# Reviewing a nanobody against a bacterial PadR family regulator

The target is a bacterial transcriptional regulator of the PadR family, and the binder is a 118-residue nanobody. All structures and outcomes here are computed predictions, and none is a measurement.

Target sequence: MSLEFILLGLLRRPASGYDLKKFFDEGIGYFWAAELSQIYPTLKRLEKRGWVRSRAAASKRGSGRRVYVTTPAGRRALREWLRGEPQFGDERFAYLAQVYFMDELKDLRQTIRFFGRMRDHFATKLDALRMLDRRWAEADPRYPDDLPTSELHLQLTLRKGLLSLEAHVLWCDEAIRRMGARLPGAKPRRPQPKRAS

Starting design: QVQLQESGGGLVQAGGSLRLSCAASGTDFRFKKMGWYRQAPGKERELVAGIDTGGNTYYADSVKSRFTISRDNAKNTVYLQMNSLKPEDTAVYYCAAAWWAGPWNPYWGQGTQVTVSS

The predicted pose of the binder on its target:
Amino acid sequence: MSLEFILLGLLRRPASGYDLKKFFDEGIGYFWAAELSQIYPTLKRLEKRGWVRSRAAASKRGSGRRVYVTTPAGRRALREWLRGEPQFGDERFAYLAQVYFMDELKDLRQTIRFFGRMRDHFATKLDALRMLDRRWAEADPRYPDDLPTSELHLQLTLRKGLLSLEAHVLWCDEAIRRMGARLPGAKPRRPQPKRAS
Amino acid sequence: QVQLQESGGGLVQAGGSLRLSCAASGTDFRFKKMGWYRQAPGKERELVAGIDTGGNTYYADSVKSRFTISRDNAKNTVYLQMNSLKPEDTAVYYCAAAWWAGPWNPYWGQGTQVTVSS
Repeated sequence: MSLEFILLGLLRRPASGYDLKKFFDEGIGYFWAAELSQIYPTLKRLEKRGWVRSRAAASKRGSGRRVYVTTPAGRRALREWLRGEPQFGDERFAYLAQVYFMDELKDLRQTIRFFGRMRDHFATKLDALRMLDRRWAEADPRYPDDLPTSELHLQLTLRKGLLSLEAHVLWCDEAIRRMGARLPGAKPRRPQPKRAS
Repeated sequence: QVQLQESGGGLVQAGGSLRLSCAASGTDFRFKKMGWYRQAPGKERELVAGIDTGGNTYYADSVKSRFTISRDNAKNTVYLQMNSLKPEDTAVYYCAAAWWAGPWNPYWGQGTQVTVSS
């Protein structure tokens, strides 16, 4: 589970489970979402393996709870994971399976409406990432081409998100246009003179 | 709740120095990218200086070599040392903080006035 290694990376600096939840919500939620119900069991497993260590916050306050930090063994595990091959998840998209079998409905207008709903979903997510991209550019004169390596790797993940969502919206728009042209009563495509070839 | 409080502003003669401080509660500066911004009357807020969690600093051209940003993680405080102050440095100065490993989406302080007289 990649969440374990994400937590090992984040906990190179001490943090509570609540701090980590805020980081997912305010930081990297655009490519990885995580809830407290996933975070705390994962921290428990990491601590059992000796990859993180915790202590009560009685001597120091952040959230007033347990504070976790990645151990030397946890850092070695993280480095080994980073040296490995890229980990592709099983890319299973239920919405593509729905599109694949849409002919069962024998109604192209239903497919067009389905794509409209998908387009709205992707466009909403794209707008959110564009706002983050714009705010970063406004806040840091080094953005994006002069970022230090500590920021560069993070920005690369945002950039991938932007490009991917743009492509999803374009895909929906193209599909809707092509299907619309096939509807009964659609305006006939005007014949155009063909070049001599 | 994250709260940022600036202090150290005031009136100073041109050529003088001030040290601004920004203390935080409700957060840990070790997890934050930090910045100082300023807004002069009738102008937009502009970057003055920033420091990321890797310790890399950056500055607006207008303050480069005169201003120094630093942090004291033990005190949960970020500083702006302002030397060789000019009348054009007159502005309200704001502290800003954002999560270290995310896009810039900052929390803002309330601001502290700096006035540089000739």

Numbering runs sequentially along each chain and follows no antibody scheme. The starting design lays CDR3 across the target's helices, with W99 against target K22, F23 and E26, and P103 and W104 against target W136. In CDR1, F31 meets target R13 and K33 pairs with target E151. CDR2 covers the target's D140–R142 loop.

Each step makes substitutions in the template, the best binder so far.

## The charged patch and the helical face

Step 1 combines K33→E with W99→F. K33 forms a salt bridge with target E151, while W99 lies on target K22 and F23 and hydrogen-bonds to E26. The variant is predicted to bind much worse, and no reliable pose emerges. Placing an acid opposite E151 is a plausible cause, though phenylalanine also lacks tryptophan's hydrogen-bond donor.

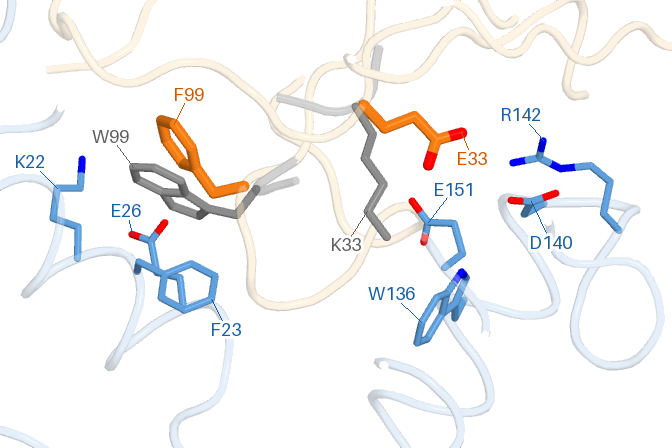
K33→E and W99→F laid onto the template's pose near target E151, K22, F23 and E26, with old side chains gray, new ones orange and target residues blue. In every panel, a dashed line is a polar contact in that particular model; some don't hold up in repeat predictions, and the text doesn't count them.

Step 2 makes D52→E and Y58→G in CDR2. D52 pairs with target R142 but sits near the like-charged E151, and Y58 covers target D140, P141 and R142. Predicted binding is reduced, and the binder's placement becomes uncertain. Glutamate keeps the charge, so losing the ring is the likelier problem.

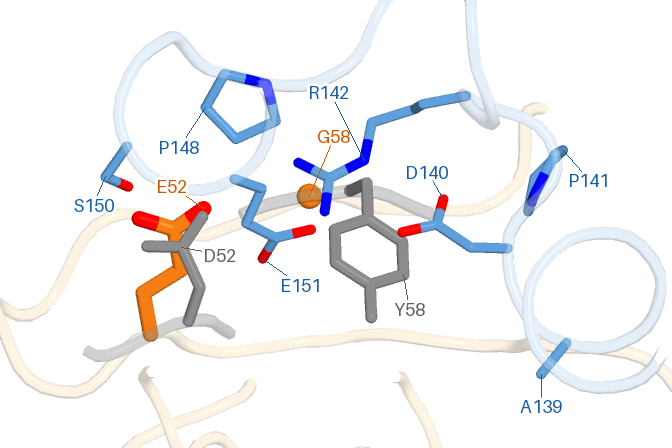
D52→E and Y58→G beside target D140, P141, R142 and E151.

Step 3 tries D52→Q alone, neutralizing the partner of target R142. Predicted binding is essentially unchanged. Q52 only grazes target E151, and Y58 loses some of its packing. The salt bridge appears dispensable, perhaps because repulsion from E151 offsets it.

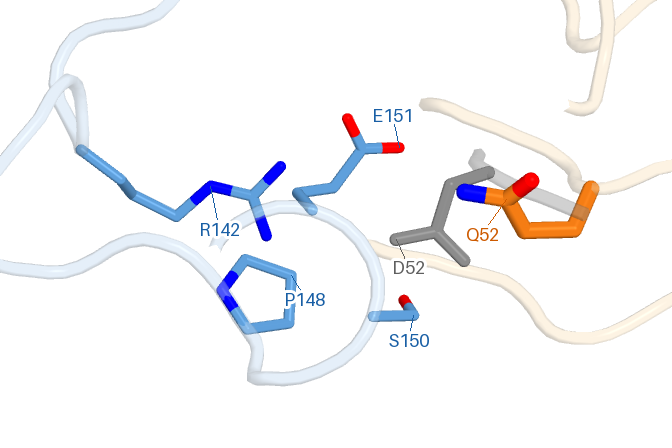
D52→Q near target R142 and E151.

Step 4 pairs W99→H with W100→F. W99 rests on target K22, F23 and E26, whereas W100 just brushes L10, R12, R13 and E151. The pair is predicted to bind about as well as the template, which stays. H99 keeps contact with target F23 and E26, and F100 settles on R13 and F23. Losing the hydrogen bond to E26 and the D52 salt bridge may cancel that gain.

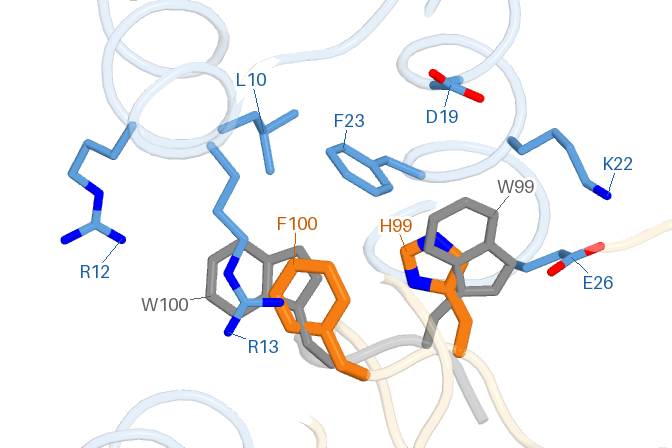
W99→H and W100→F near target R13, K22, F23 and E26.

Step 5 introduces D52→L and Y58→R, replacing the acid and the ring that face the target's D140–R142 loop. Predicted binding falls sharply, with no dependable pose. Arginine may be repelled by target R142, and leucine is a poor match for this charged patch.

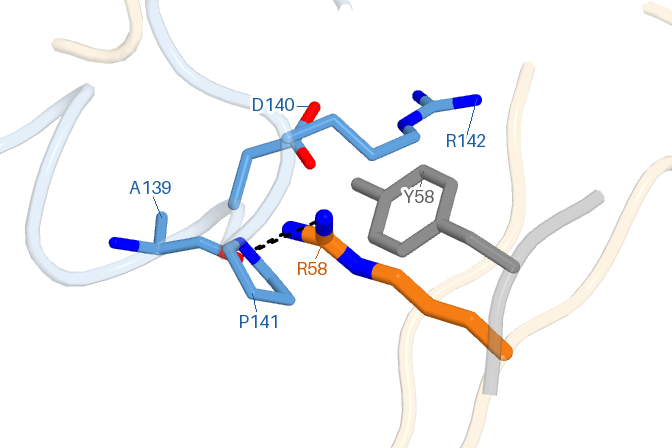
Y58→R beside target A139, D140, P141 and R142.

Step 6 makes K33→R and G102→L. K33 pairs with target E151, and G102 makes only faint contact with target F23, G27 and L154. This design is predicted to bind better and becomes the template. In a shifted pose, R33 bridges target D140 and E151, despite nearby R142, and L102 lies against K22, F23 and G27. W104 gains a hydrogen bond to the backbone of target E26, while W99 moves toward D19. Arginine's reach and leucine's added nonpolar surface could each contribute.

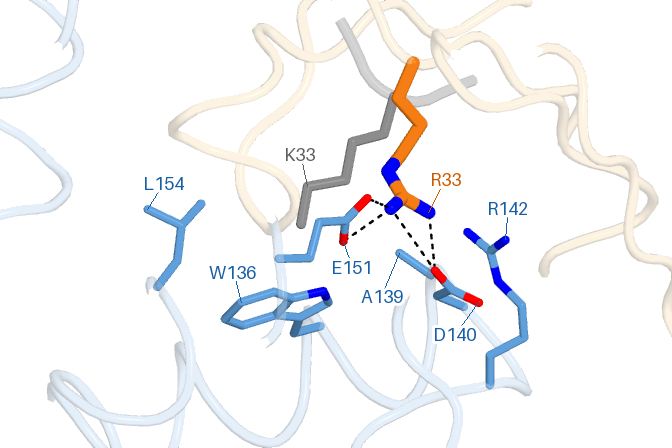
K33→R among target D140, R142 and E151.

## CDR1 and the length of CDR3

Step 7 tests F31→Y with R33→P. F31 rests on target R13 and P14, and R33 pairs with D140 and E151. The prediction is for much worse binding, without a trustworthy pose. Proline removes the charge and constrains the backbone, probably a greater disturbance than tyrosine's hydroxyl.

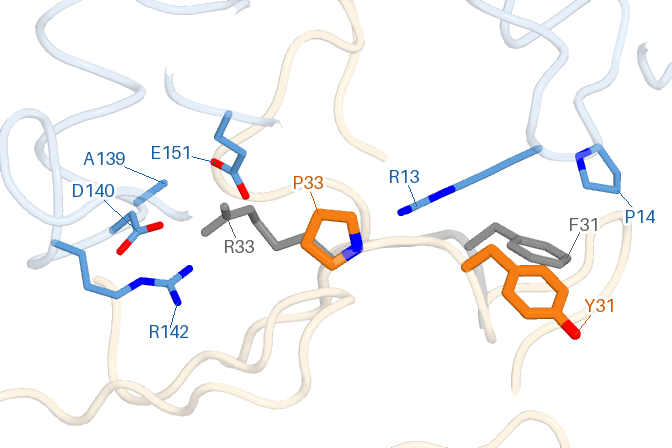
F31→Y and R33→P laid onto the template's pose near target R13, P14, D140 and E151.

Step 8 brings L102→R and W104→T. L102 sits on target K22, F23 and G27, while W104 spans G27, L132, R135 and W136 and bonds to the E26 backbone. Predicted binding is greatly reduced. The pose moves, R102 ends up by target E26, G27 and L132, and T104 retains only L132. Threonine seems too small to replace the indole, and arginine may suit the F23 surface poorly.

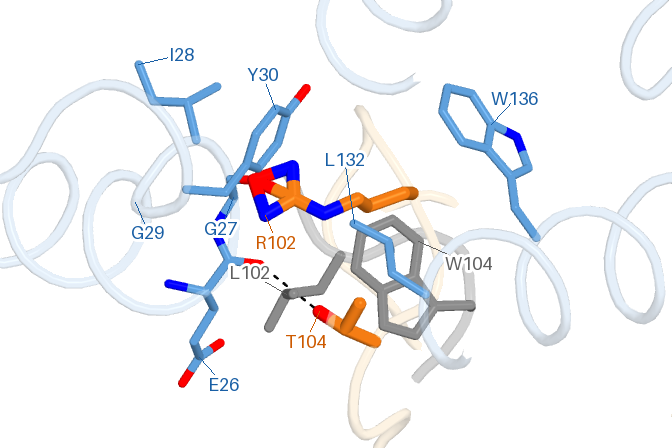
L102→R and W104→T near target E26, G27, L132 and W136, with the old binder laid onto the new pose.

Step 9 makes W99→H by itself. In the current pose, W99 contacts target L10, A15, D19, L20 and F23. Predicted binding is improved, and H99 is carried forward. It keeps only F23, but P103 now reaches target L154 and Y107 hydrogen-bonds to target K22. A smaller ring may let the loop seat more comfortably. Step 4 included this substitution too, but with another partner and a different template.

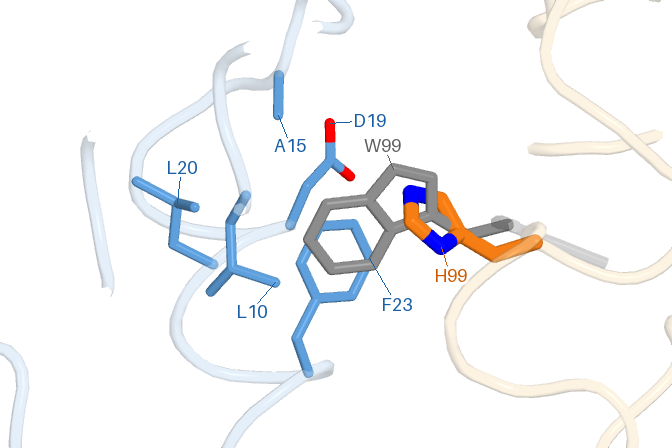
W99→H near target L10, A15, D19, L20 and F23.

Step 10 is A101→G, at a residue in light contact with target L10 and L154. The variant is predicted to bind far worse. G101 still skims L154, but L102 loses target K22 and E26, and W104 loses its backbone hydrogen bond. Glycine's flexibility probably unsettles the neighboring residues.

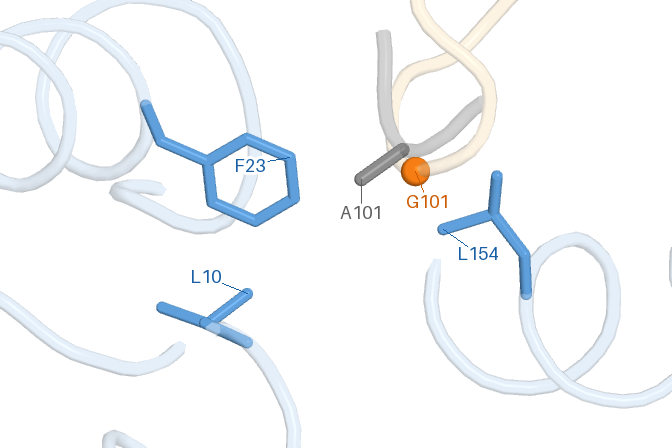
A101→G near target L10, F23 and L154.

Step 11 combines T53→S and Y107→R. T53 lies at the fringe of target R13, and Y107 hydrogen-bonds to target K22. Predicted binding is reduced. S53 sits much as threonine did, but R107 finds no stable partner and L102 slips off K22. A positive side chain likely fits poorly beside that lysine.

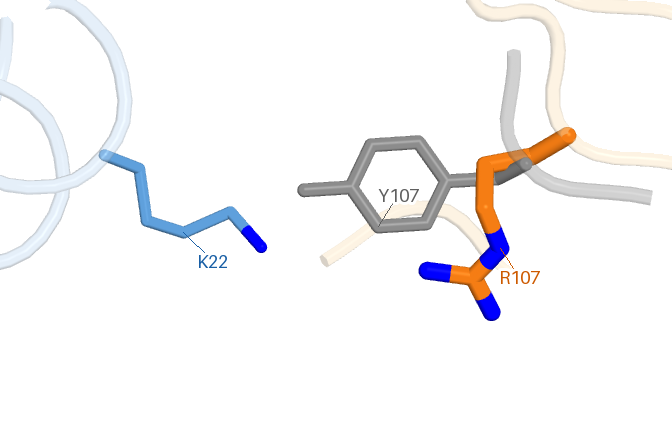
Y107→R near target K22.

Step 12 makes H99→G and Y107→F, altering the contacts with target F23 and K22 respectively. The result is predicted to bind much worse. G99 holds no lasting contact, F107 merely grazes K22, and L102 again loses that lysine. The missing ring at 99 and the missing hydroxyl at 107 are both credible causes.

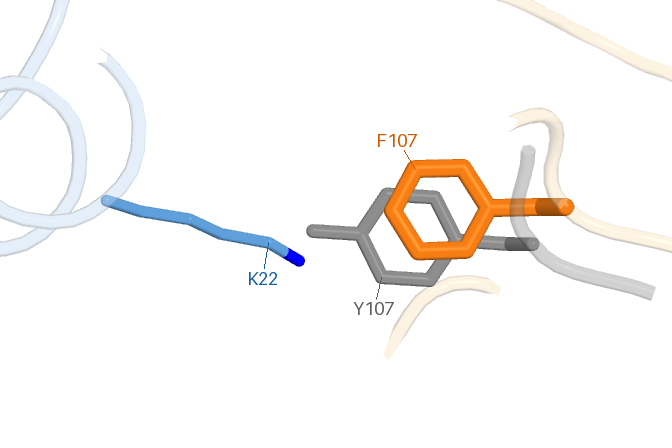
Y107→F near target K22.

Step 13 pairs W100→F with A101→E. W100 leans on target R13, and A101 lightly touches L10 and L154. Predicted binding is improved, so both enter the template. F100 keeps R13, E101 forms a salt bridge with target R12, and W104 reaches target L154. The new charge pair may help, but the two substitutions cannot be credited separately.

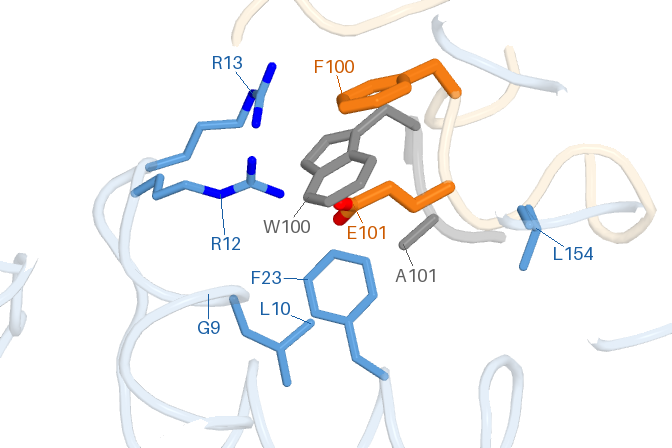
W100→F and A101→E near target L10, R12, R13 and F23.

Step 14 makes F29→V at a CDR1 position with no persistent target contact. The design is predicted to bind better and becomes the template. V29 also stays clear of the target. Elsewhere, F31 regains target P14, F100 reaches E151, and E101 lies on L10. R33 lets go of target D140 and moves away from R142. The contacts leave the cause unclear, though a change in CDR1's shape is possible.

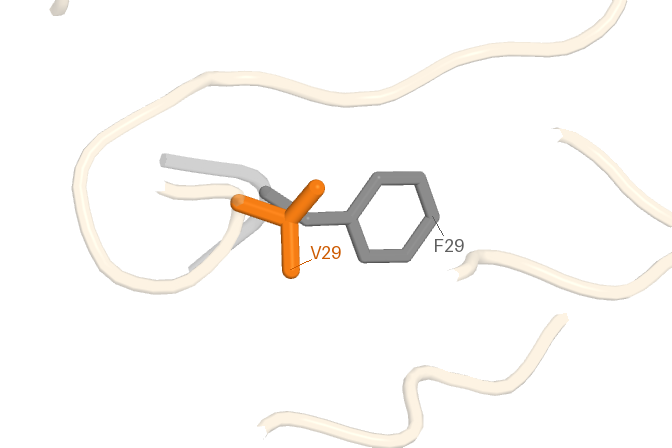
F29→V, with no target residue close enough to be drawn.

## Around target R142 and E151

Step 15 tries D52→K with Y58→H. D52 still pairs with target R142, and Y58 still covers D140–R142. Predicted binding drops steeply, and the pose is unresolved. Lysine may be repelled by R142, while histidine offers the loop a smaller surface.

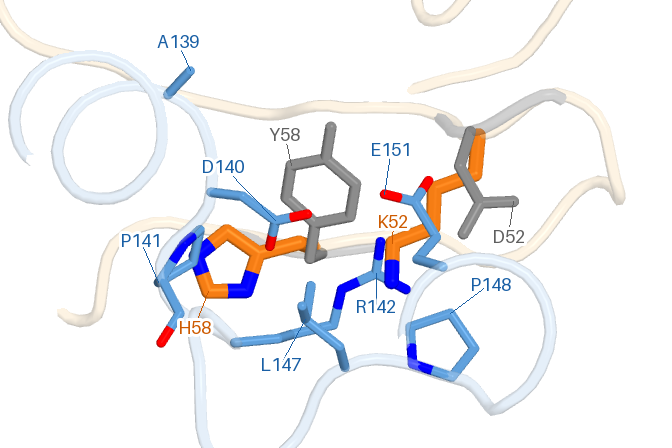
D52→K and Y58→H laid onto the template's pose near target D140, P141, R142 and E151.

Step 16 makes Y59→F and F100→Y. Y59 brushes target P141, and F100 contacts target R13 and E151. This variant is predicted to bind far worse. F59 has no stable contact and Y100 keeps only R13. F31 and R33 lose their partners, while K32 moves onto target S150 and E151. The hydroxyl at 100 may disrupt this corner, although Y59→F could share the blame.

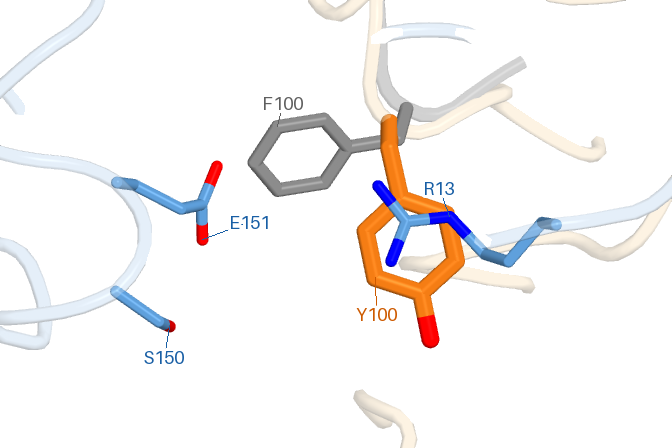
F100→Y near target R13, S150 and E151.

Step 17 combines R33→K with E101→T. R33 pairs with target E151, and E101 lies on target L10 and F23. Predicted binding is reduced. K33 bridges target D140 and E151 but comes close to R142, T101 makes only glancing contacts, and F100 loses E151. Since the salt bridge survives, weaker packing around 100 and 101 is a reasonable explanation.

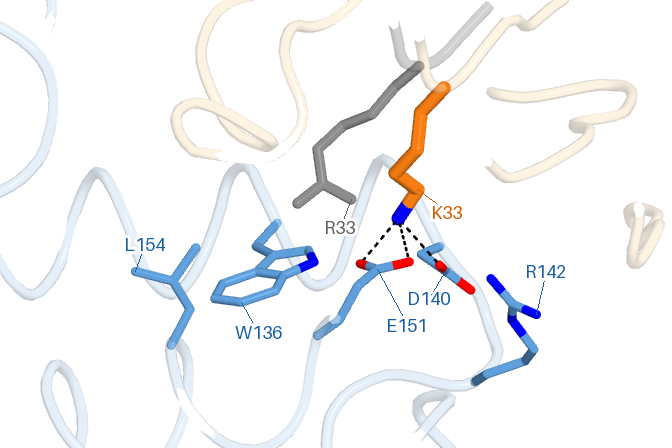
R33→K among target D140, R142 and E151.

Step 18 makes R33→Y alone, replacing the partner of target E151. It is predicted to bind much worse. The pose shifts, Y33 lands on target P141, and F31 leaves R13 and P14. The charge pair thus appears to help position CDR1 as a whole.

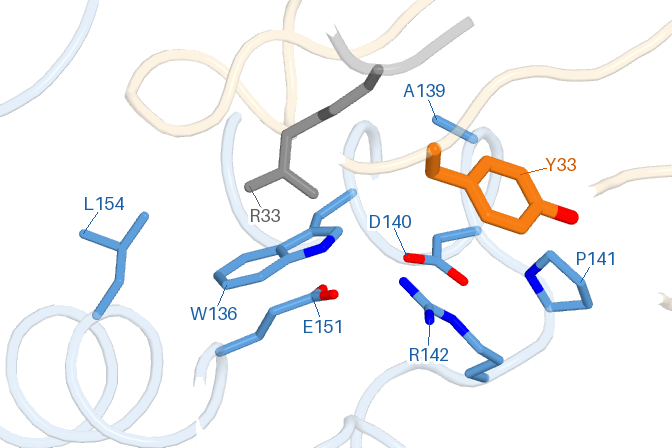
R33→Y near target D140, P141, R142 and E151.

## What the target favors

The best design comes from step 14 and carries F29→V, K33→R, W99→H, W100→F, A101→E and G102→L. It is predicted to bind much better than the starting design, and its interface is modelled with confidence.

Final design: QVQLQESGGGLVQAGGSLRLSCAASGTDVRFKRMGWYRQAPGKERELVAGIDTGGNTYYADSVKSRFTISRDNAKNTVYLQMNSLKPEDTAVYYCAAAHFELPWNPYWGQGTQVTVSS

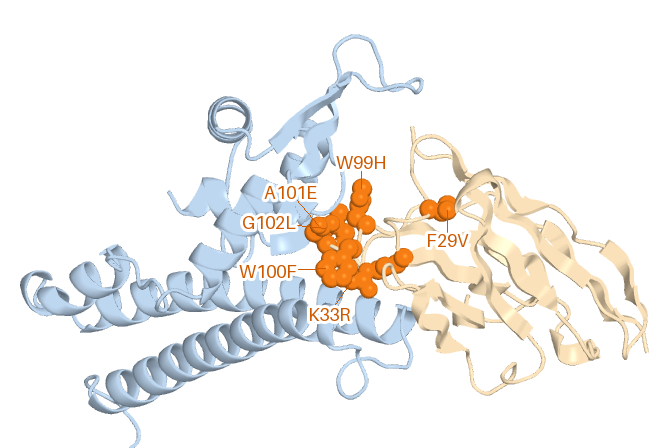
The final complex, with the target pale blue, the binder pale orange and the side chains that differ from the start as orange spheres.

The predictions favor a positive side chain at binder position 33, facing target E151. Arginine and lysine both make the salt bridge, and every design lacking such a residue fares poorly. Nearby, F31 covers target R13 and P14, and valine is preferred to phenylalanine at 29.

On the helical face, they favor a compact ring at 99 against target F23, phenylalanine at 100 against R13, and leucine at 102 against K22, F23 and E26. E101 lies on target L10 and F23, although its salt bridge with R12 does not persist. P103 meets target W136 and L154, the large ring of W104 spans G27, L132, R135 and W136, and N105 hydrogen-bonds to E26. Glycine at 101 should be avoided. On evidence from paired substitutions only, so should glycine at 99, tyrosine at 100, arginine at 102, a small residue at 104 and replacement of Y107.

Over the target's D140–R142 loop, the predictions favor keeping Y58, though it is only ever replaced together with D52. Position 52 tolerates glutamine in the starting design, while designs that bring a positive charge to 52 or 58, near target R142, are predicted to bind much worse.